Nanobody binding to an acidic site on acyl carrier protein

The site on this acyl carrier protein from Rhodospirillales is crowded with aspartate and glutamate, with a tryptophan and a valine offering some nonpolar surface. Carboxylates are costly to take out of water, so a binder has to supply hydrogen bonds or countercharges for those it covers. All structures and binding effects here are computed, not measured, and may be mistaken.

Target sequence: MVQKTKAAETPELSQEDIQKIKKIIIERVWVDENEIIPEASLKDDLDFDSLDFIELIMVLEKDFRIHIDNEEMEDIQTVADLYEAVSIRLAQK

Starting nanobody, numbered sequentially along the chain: EVQLVESGGGLVQAGGSLRLSCAASGFNLGNHRTTWYRQAPGKEREWVAAISSGGHPRYADSVKGRFTISRDNSKNTVYLQMNSLKPEDTAVYYCNVRRKLFPGGYERYWGQGTQVTVSS

Computed backbone of the complex, before any changes:
């Protein structure tokens, strides 16, 4: 019997929270929702510059009432990384 | 002066092909994000395809596998190759460029559009 082990976990965010994050991304950088997939690079696929990223984090911190410190920000490169960072902080409140 | 000019539209039979061009003048397309939209009469503008600053293409589900977006920096032009055209692809097609002027500072430019009509 062959059993396949799941390689990666999905973020624990609700669909409502995911849609809220997507809307913030769209408003900031004018991409279409279809481009906001977990593997997309914020910088290379969605064309964030450093100020776009900082402003995204600031809006997320306000809207979700969380804090994402500088060390965490350095680890956020993809949409999936962003979802994970928000999910972790929401779970820690 | 910055301009985007779409061309390559026309009347084509279902199953046919067209290649749209979005030619820029007054600035280099370079690594700026370019997006194709379309709008049929009485409908909202619909996102079709985009090519990121790094050259990564994305497509709407309705056109995936049939349309190909590409950029030729030597001609300062973005293309949309449209194959296996269907009557529902009938629309005015617009190109849009998001131009970065400085960090966090963008301008958006639109072309005048090019008509694509697919008859059955």
């Amino acid at each position: 019997m062959v059993q396949k082990t799941k390689a990666a976990e999905t973020p624990e965010l609700s669909q409502e929270d995911i849609q809220k994050i997507k809307k913030i991304i769209i408003e900031r950088v004018w991409v279409d929702e279809n481009e906001i997939i977990p593997e997309a690079s914020l910088k290379d696929d969605l064309d964030f510059d450093s100020l776009d990223f900082i402003e995204l984090i600031m809006v997320l911190e306000k809207d979700f009432r969380i804090h994402i410190d500088n060390e965490e920000m350095e680890d956020i490169q993809t949409v999936a990384d962003l979802y994970e960072a928000v999910s972790i902080r929401l779970a820690q409140k | 002066e910055v301009q985007l000019v779409e061309s390559g539209g026309g009347l084509v039979q279902a199953g046919g092909s067209l290649r749209l061009s979005c030619a820029a003048s007054g600035f280099n397309l370079g690594n700026h994000r370019t997006t194709w939209y379309r709008q049929a009469p009485g409908k909202e503008r619909e996102w079709v395809a985009a090519i990121s600053s790094g050259g990564h293409p994305r497509y709407a589900d309705s056109v995936k596998g049939r349309f190909t977006i590409s950029r030729d920096n030597s001609k300062n032009t973005v293309y949309l190759q449209m194959n296996s055209l269907k009557p529902e692809d009938t629309a005015v097609y617009y190109c849009n460029v998001r131009r970065k002027l400085f960090p966090g500072g963008y301008e958006r430019y639109w072309g005048q559009g090019t008509q694509v009509t697919v008859s059955s």

In the starting model, the binder's CDR1 and CDR2 meet target E35, D44, D45 and D47, while its CDR3 reaches target W30, D49 and D52. Framework W47 rests against target D32, N34 and E35. This nanobody is the first working design, and edits carry forward only where stated.

1. If S52D+Y106S were made, binding would probably be severely compromised. Binder S52 in CDR2 hydrogen-bonds to the backbone of target D44, and Y106 in CDR3 lies against target W30 and D52, hydrogen-bonding to the latter. The mutant has no reliable pose. Adding an acid among acids and removing an aromatic ring are both plausible costs.

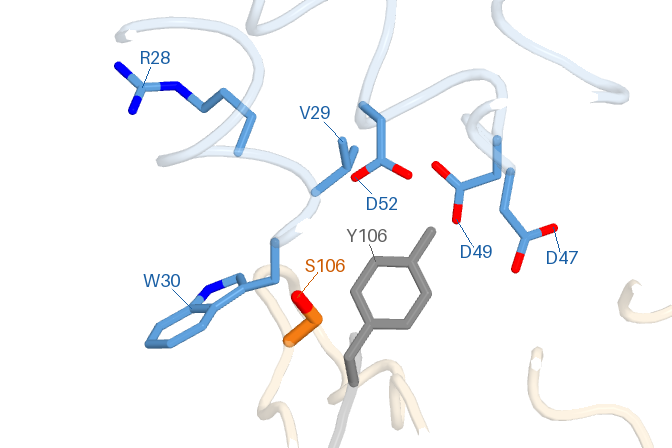
Y106S near target W30 and D52, with the old side chain in gray, the new one in orange and target residues in blue. Here and below, any dashes link polar atoms that lie close in one sampled model; the text goes by what most predictions agree on, which may be fewer bonds.

2. Introduced into the binder, S52R+H56K gives a predicted affinity that is compromised. Binder H56, also in CDR2, touches target D44 and hydrogen-bonds to D45. Two cations might seem to suit these acids, yet no dependable complex emerges, suggesting that charge cannot stand in for fit.

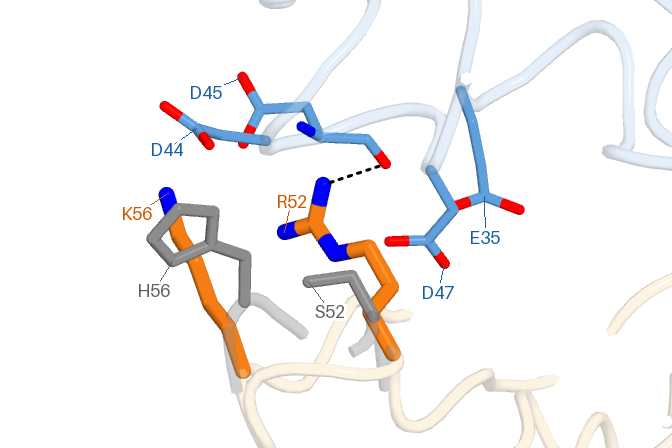
S52R+H56K near target D44, D45 and D47.

3. If H56G is engineered into the binder, the target is expected to find it a much looser partner. Glycine removes the ring that meets target D44 and D45, and the pose becomes uncertain. This single edit shows that the position matters, whether through those contacts or the shape of the loop.

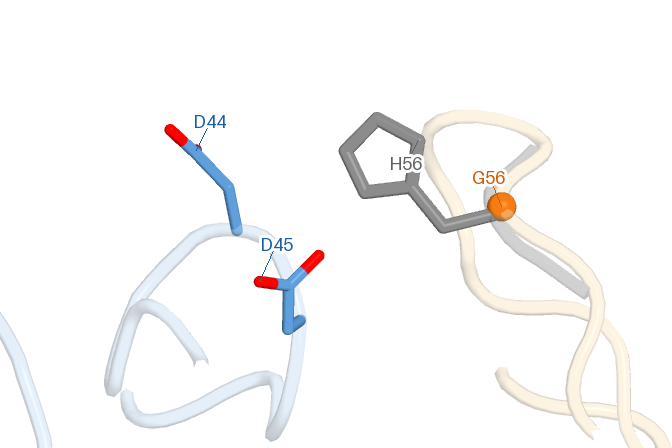
H56G laid onto the earlier pose, near target D44 and D45.

4. For the S52Y+R108G mutant, the computed affinity declines. Tyrosine puts a large ring where serine bonds to the backbone of target D44. Glycine removes a CDR3 arginine that leans on target W30 and bonds to its backbone. Without a trustworthy pose, either edit could be responsible.

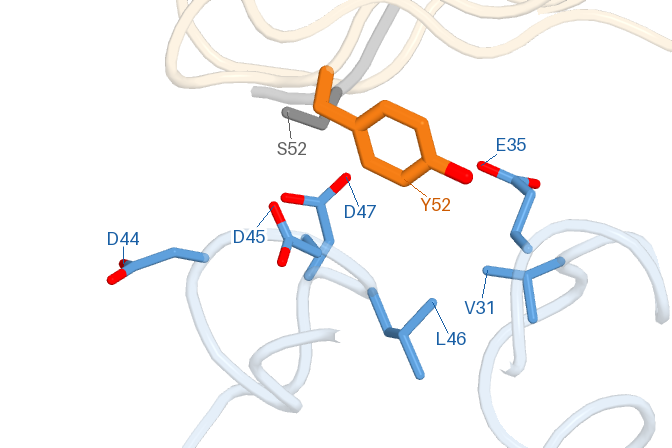
S52Y laid onto the earlier pose, near target D44, D45 and D47.

5. Relative to the working design, R58L+Y106S probably binds far worse. Binder R58 in CDR2 only grazes target I37 and D45, whereas Y106 engages W30 and D52, and the mutant cannot be placed with confidence. Both mutants containing Y106S fare badly, which casts suspicion on it without isolating it.

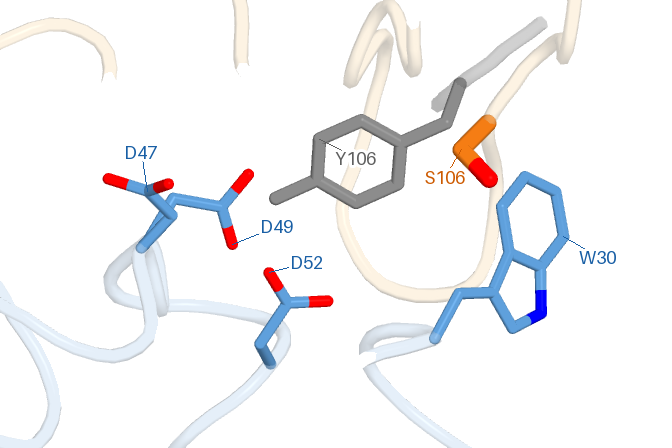
Y106S laid onto the earlier pose, near target W30 and D52.

6. If S52R+R108N were made, binding would probably be compromised. Arginine may be too long to reproduce serine's bond to the backbone of target D44, and asparagine offers less surface to W30. No convincing pose is available to distinguish these explanations.

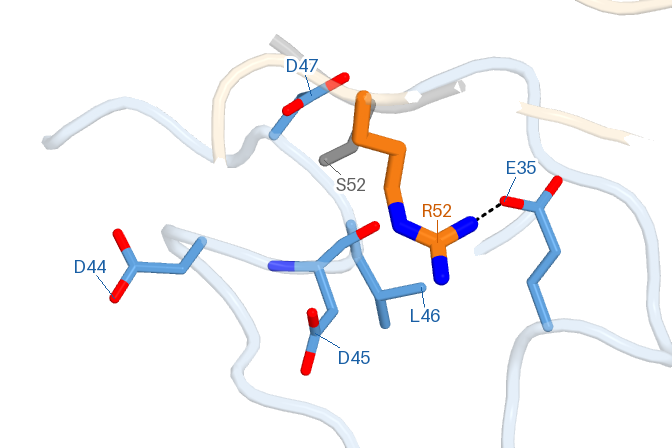
S52R near target E35, D44, D45 and D47.

7. Introduced together, R33S+G54A gives a lower predicted affinity. Binder R33 in CDR1 forms salt bridges with target E35 and D47, bonds to the D45 backbone and touches V31. G54 in CDR2 merely brushes target D47. The mutant's pose is unresolved, and losing the arginine's network is the likelier cause, although alanine could also strain the loop.

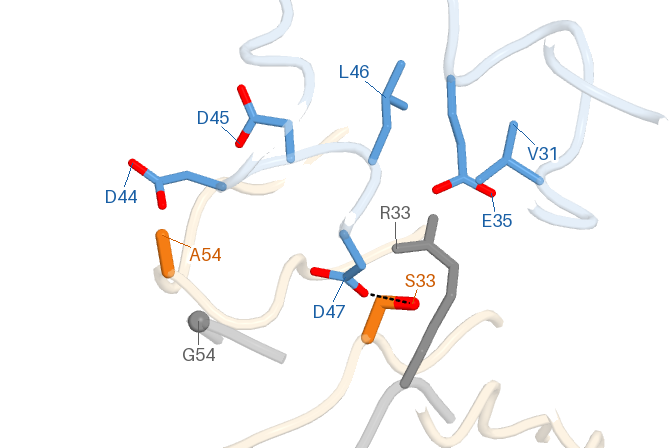
R33S+G54A near target V31, E35, D45 and D47.

8. With R98K engineered in, the target is expected to find the binder a far looser partner. Binder R98 in CDR3 lies against target W30 and bonds to the backbones of V29 and D47. Lysine keeps the charge but yields no reliable pose, so charge alone is evidently insufficient. Arginine's flat group with several donors may fit this spot better.

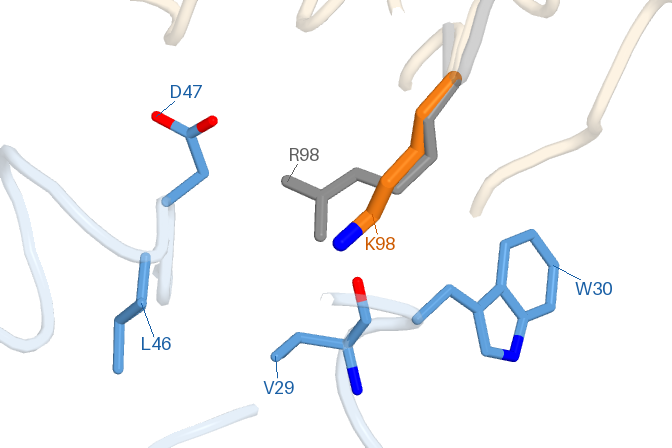
R98K laid onto the earlier pose, near target V29, W30 and D47.

9. For the A50H+S52H mutant, the computed affinity declines sharply. Binder A50 in CDR2 sits at the edge of contact with target E35, close to S52 and its bond to D44. Two rings in place of two small side chains may crowd the interface, but the pose is too uncertain to confirm this.

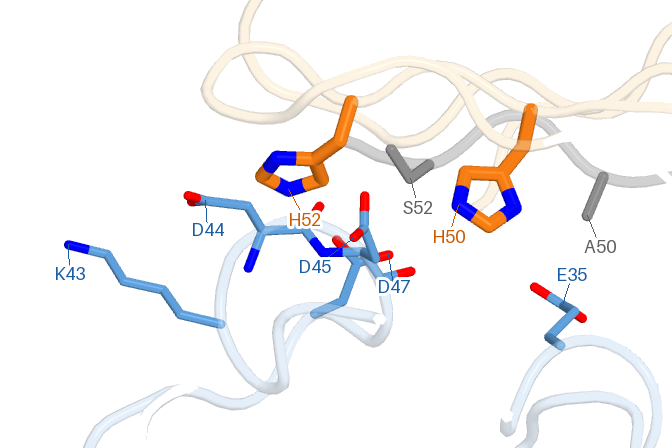
A50H+S52H near target E35, D44 and D45.

10. Relative to the working design, R33K+Y106P probably binds much worse, with no settled pose. Lysine is less able than arginine to span target E35 and D47. Proline removes the ring beside target W30 and constrains the CDR3 backbone. Their separate costs are unknown.

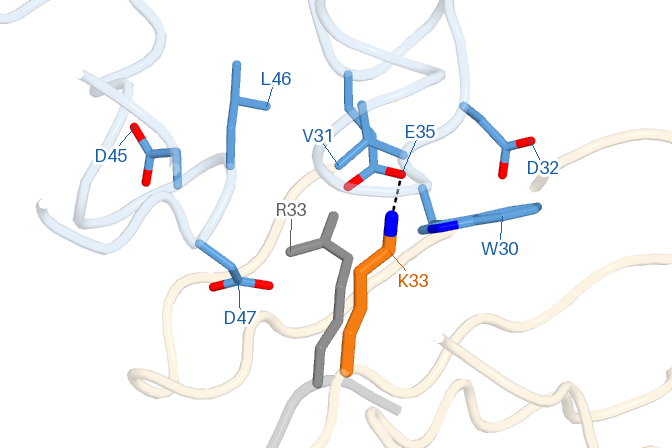
R33K near target V31, E35, D45 and D47.

11. If S52G were made, binding would probably be compromised. The hydroxyl available to the backbone of target D44 disappears, and the pose becomes doubtful. Because this edit adds no bulk, crowding cannot explain every loss at this position. A short, well-placed hydrogen-bonding group is a preference consistent with them all.

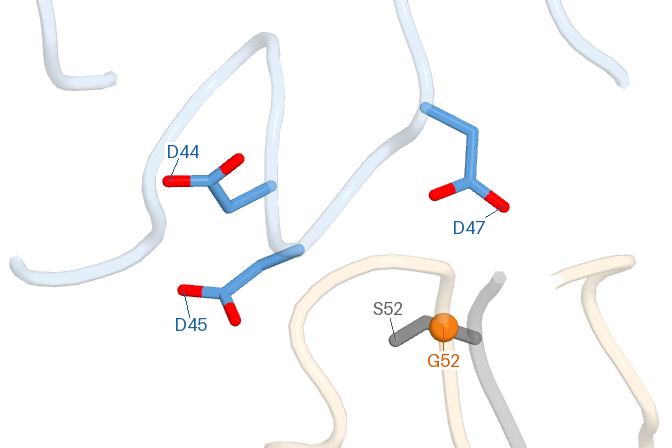
S52G near target D44, D45 and D47.

12. Introduced into the binder, R98I+K100R gives a predicted affinity that is roughly conserved. Isoleucine keeps contact with target W30 but loses the backbone bonds to V29 and D47. Nearby in CDR3, K100 pairs only with target D49, whereas R100 pairs with D49 and D52 and bonds to the D47 backbone. Gain may offset loss, and the working design stays unchanged.

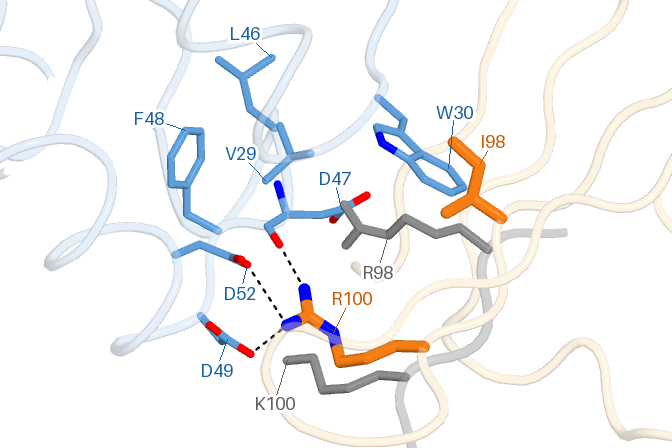
R98I+K100R near target W30, D47, D49 and D52.

13. If Y106H is engineered in, the target is expected to find the binder an essentially unchanged partner. Histidine still lies against target W30 but gives up the contacts with D52. This suggests that the ring matters more than tyrosine's hydroxyl. The working design keeps Y106.

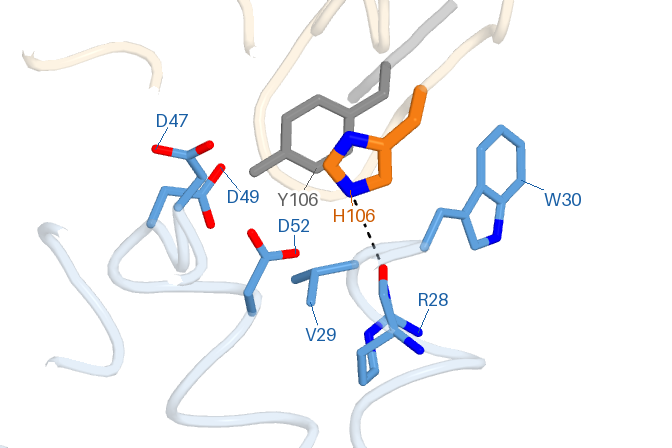
Y106H near target W30 and D52.

14. For the K100R mutant, the computed affinity improves. Arginine keeps the salt bridge to target D49, fits against that residue and adds a bond to the D47 backbone, plausibly because it has more donors than lysine. The result also implies that R98I carries a cost in mutant 12. K100R enters the working design.

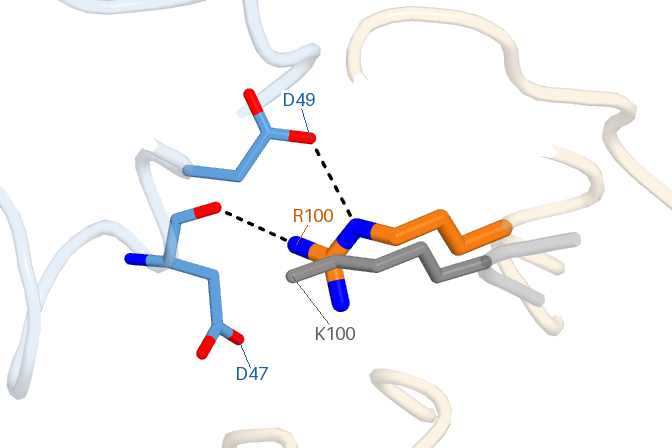
K100R near target D47 and D49.

15. Relative to the updated working design, H56G probably binds far worse, again without a credible pose. In this background the histidine rests on target D44 with no hydrogen bond to D45. That bond therefore seems less important than the ring's packing or the loop's shape.

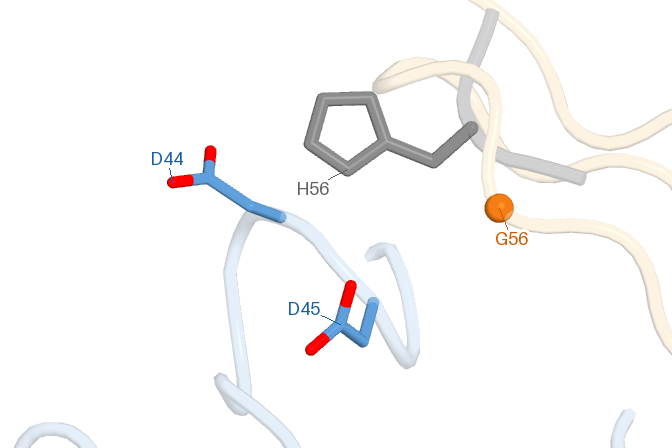
H56G near target D44 and D45.

16. If R108Q were made, binding would probably be compromised. Arginine lies against target W30, which glutamine scarcely reaches. Binder R98 also loses its backbone bonds to target V29 and D47, and Y106 its bond to D52. New contacts from binder Y37 to target D32 and binder R58 to target I37 apparently do not compensate.

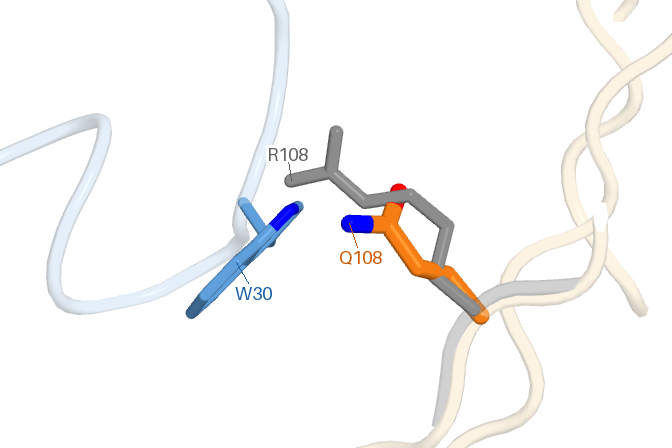
R108Q near target W30, with the old binder laid onto the new pose.

17. Introduced together, R58L+R108Q gives a predicted affinity that is improved. Binder R58, which in the working design forms a salt bridge with target D45, becomes a leucine nestled against E35 and D45, while Q108 makes no lasting contact. The pose shifts. Binder T35 gains a hydrogen bond to target E35 and framework Y37 gains one to D32, while R98 loses its backbone bonds to V29 and D47 and R100 loses its bond to D47. Comparison with mutant 16 credits R58L, at least alongside Q108, perhaps because the shorter side chain lets this edge sit closer. Both edits enter the working design.

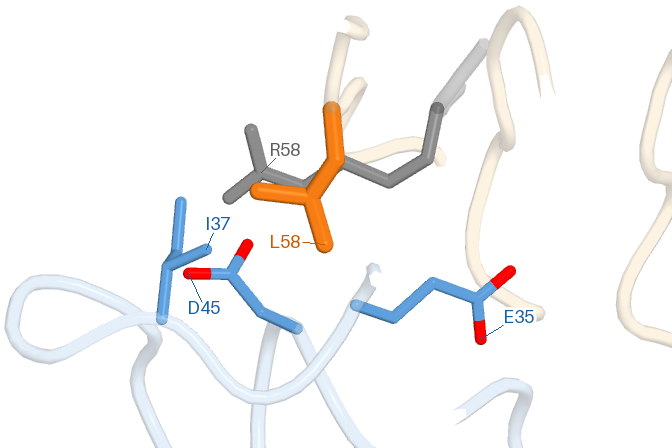
R58L near target E35, I37 and D45.

18. If L29I+G54R is engineered in, the target is expected to find the binder a tighter partner. Binder position 29 in CDR1 makes no stable target contact before or after. Where glycine only skims target D47, R54 lies along K43 and D44 and bonds to the K43 backbone, although binder R100 loses a contact with W30. The new contacts point to G54R, but it is not tested alone. Both edits are kept.

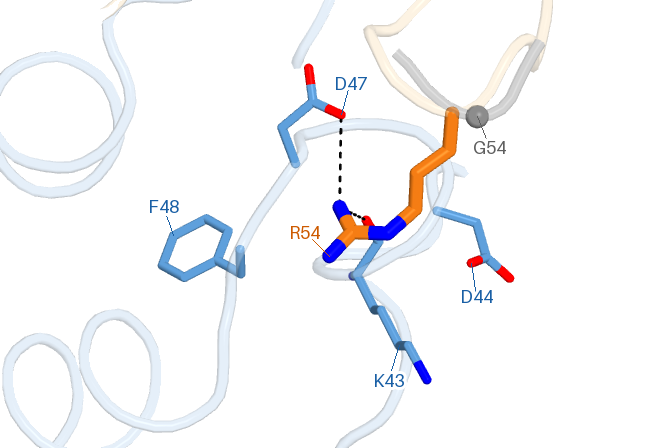
G54R near target K43, D44 and D47.

The best design overall carries L29I+G54R+R58L+K100R+R108Q. It is predicted to bind far better than the start, with moderate confidence in the modelled interface.

Final sequence: EVQLVESGGGLVQAGGSLRLSCAASGFNIGNHRTTWYRQAPGKEREWVAAISSRGHPLYADSVKGRFTISRDNSKNTVYLQMNSLKPEDTAVYYCNVRRRLFPGGYEQYWGQGTQVTVSS

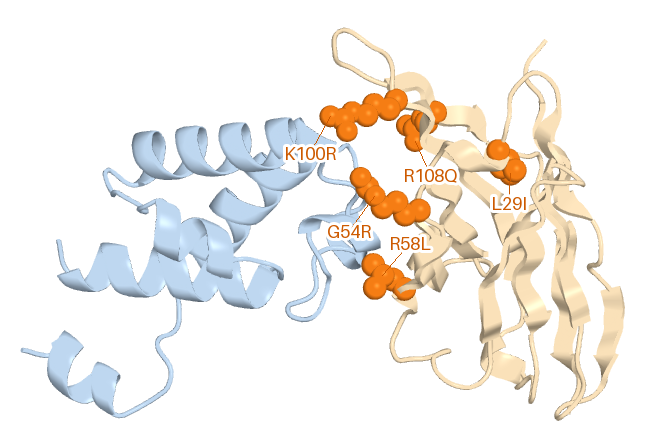
The whole final complex, with the target in pale blue, the binder in pale orange and side chains that differ from the start as orange spheres.

The predictions favor a binder that meets this target's acids and backbone with well-placed donors. Binder R33 bridges target E35 and D47, supported by S53 at D47, T35 at E35 and Y37 at D32, with W47 packed alongside. Along target K43 to D45, they favor serine at binder position 52, histidine at 56, leucine at 58 when paired with Q108, and probably arginine at 54. In CDR3 they favor a ring at 106 against target W30, and arginine over lysine at both 98 and 100. In the final model, R98 packs against target W30 and bonds to its backbone, while R100 pairs with target D52.

The predictions argue against glycine at 52 or 56, lysine at 98, and R108Q on its own. Paired edits also warn, less directly, against bulk or an acid at 52, replacing R33, and removing the ring at 106. Positive charge appears to help only where the side chain also fits.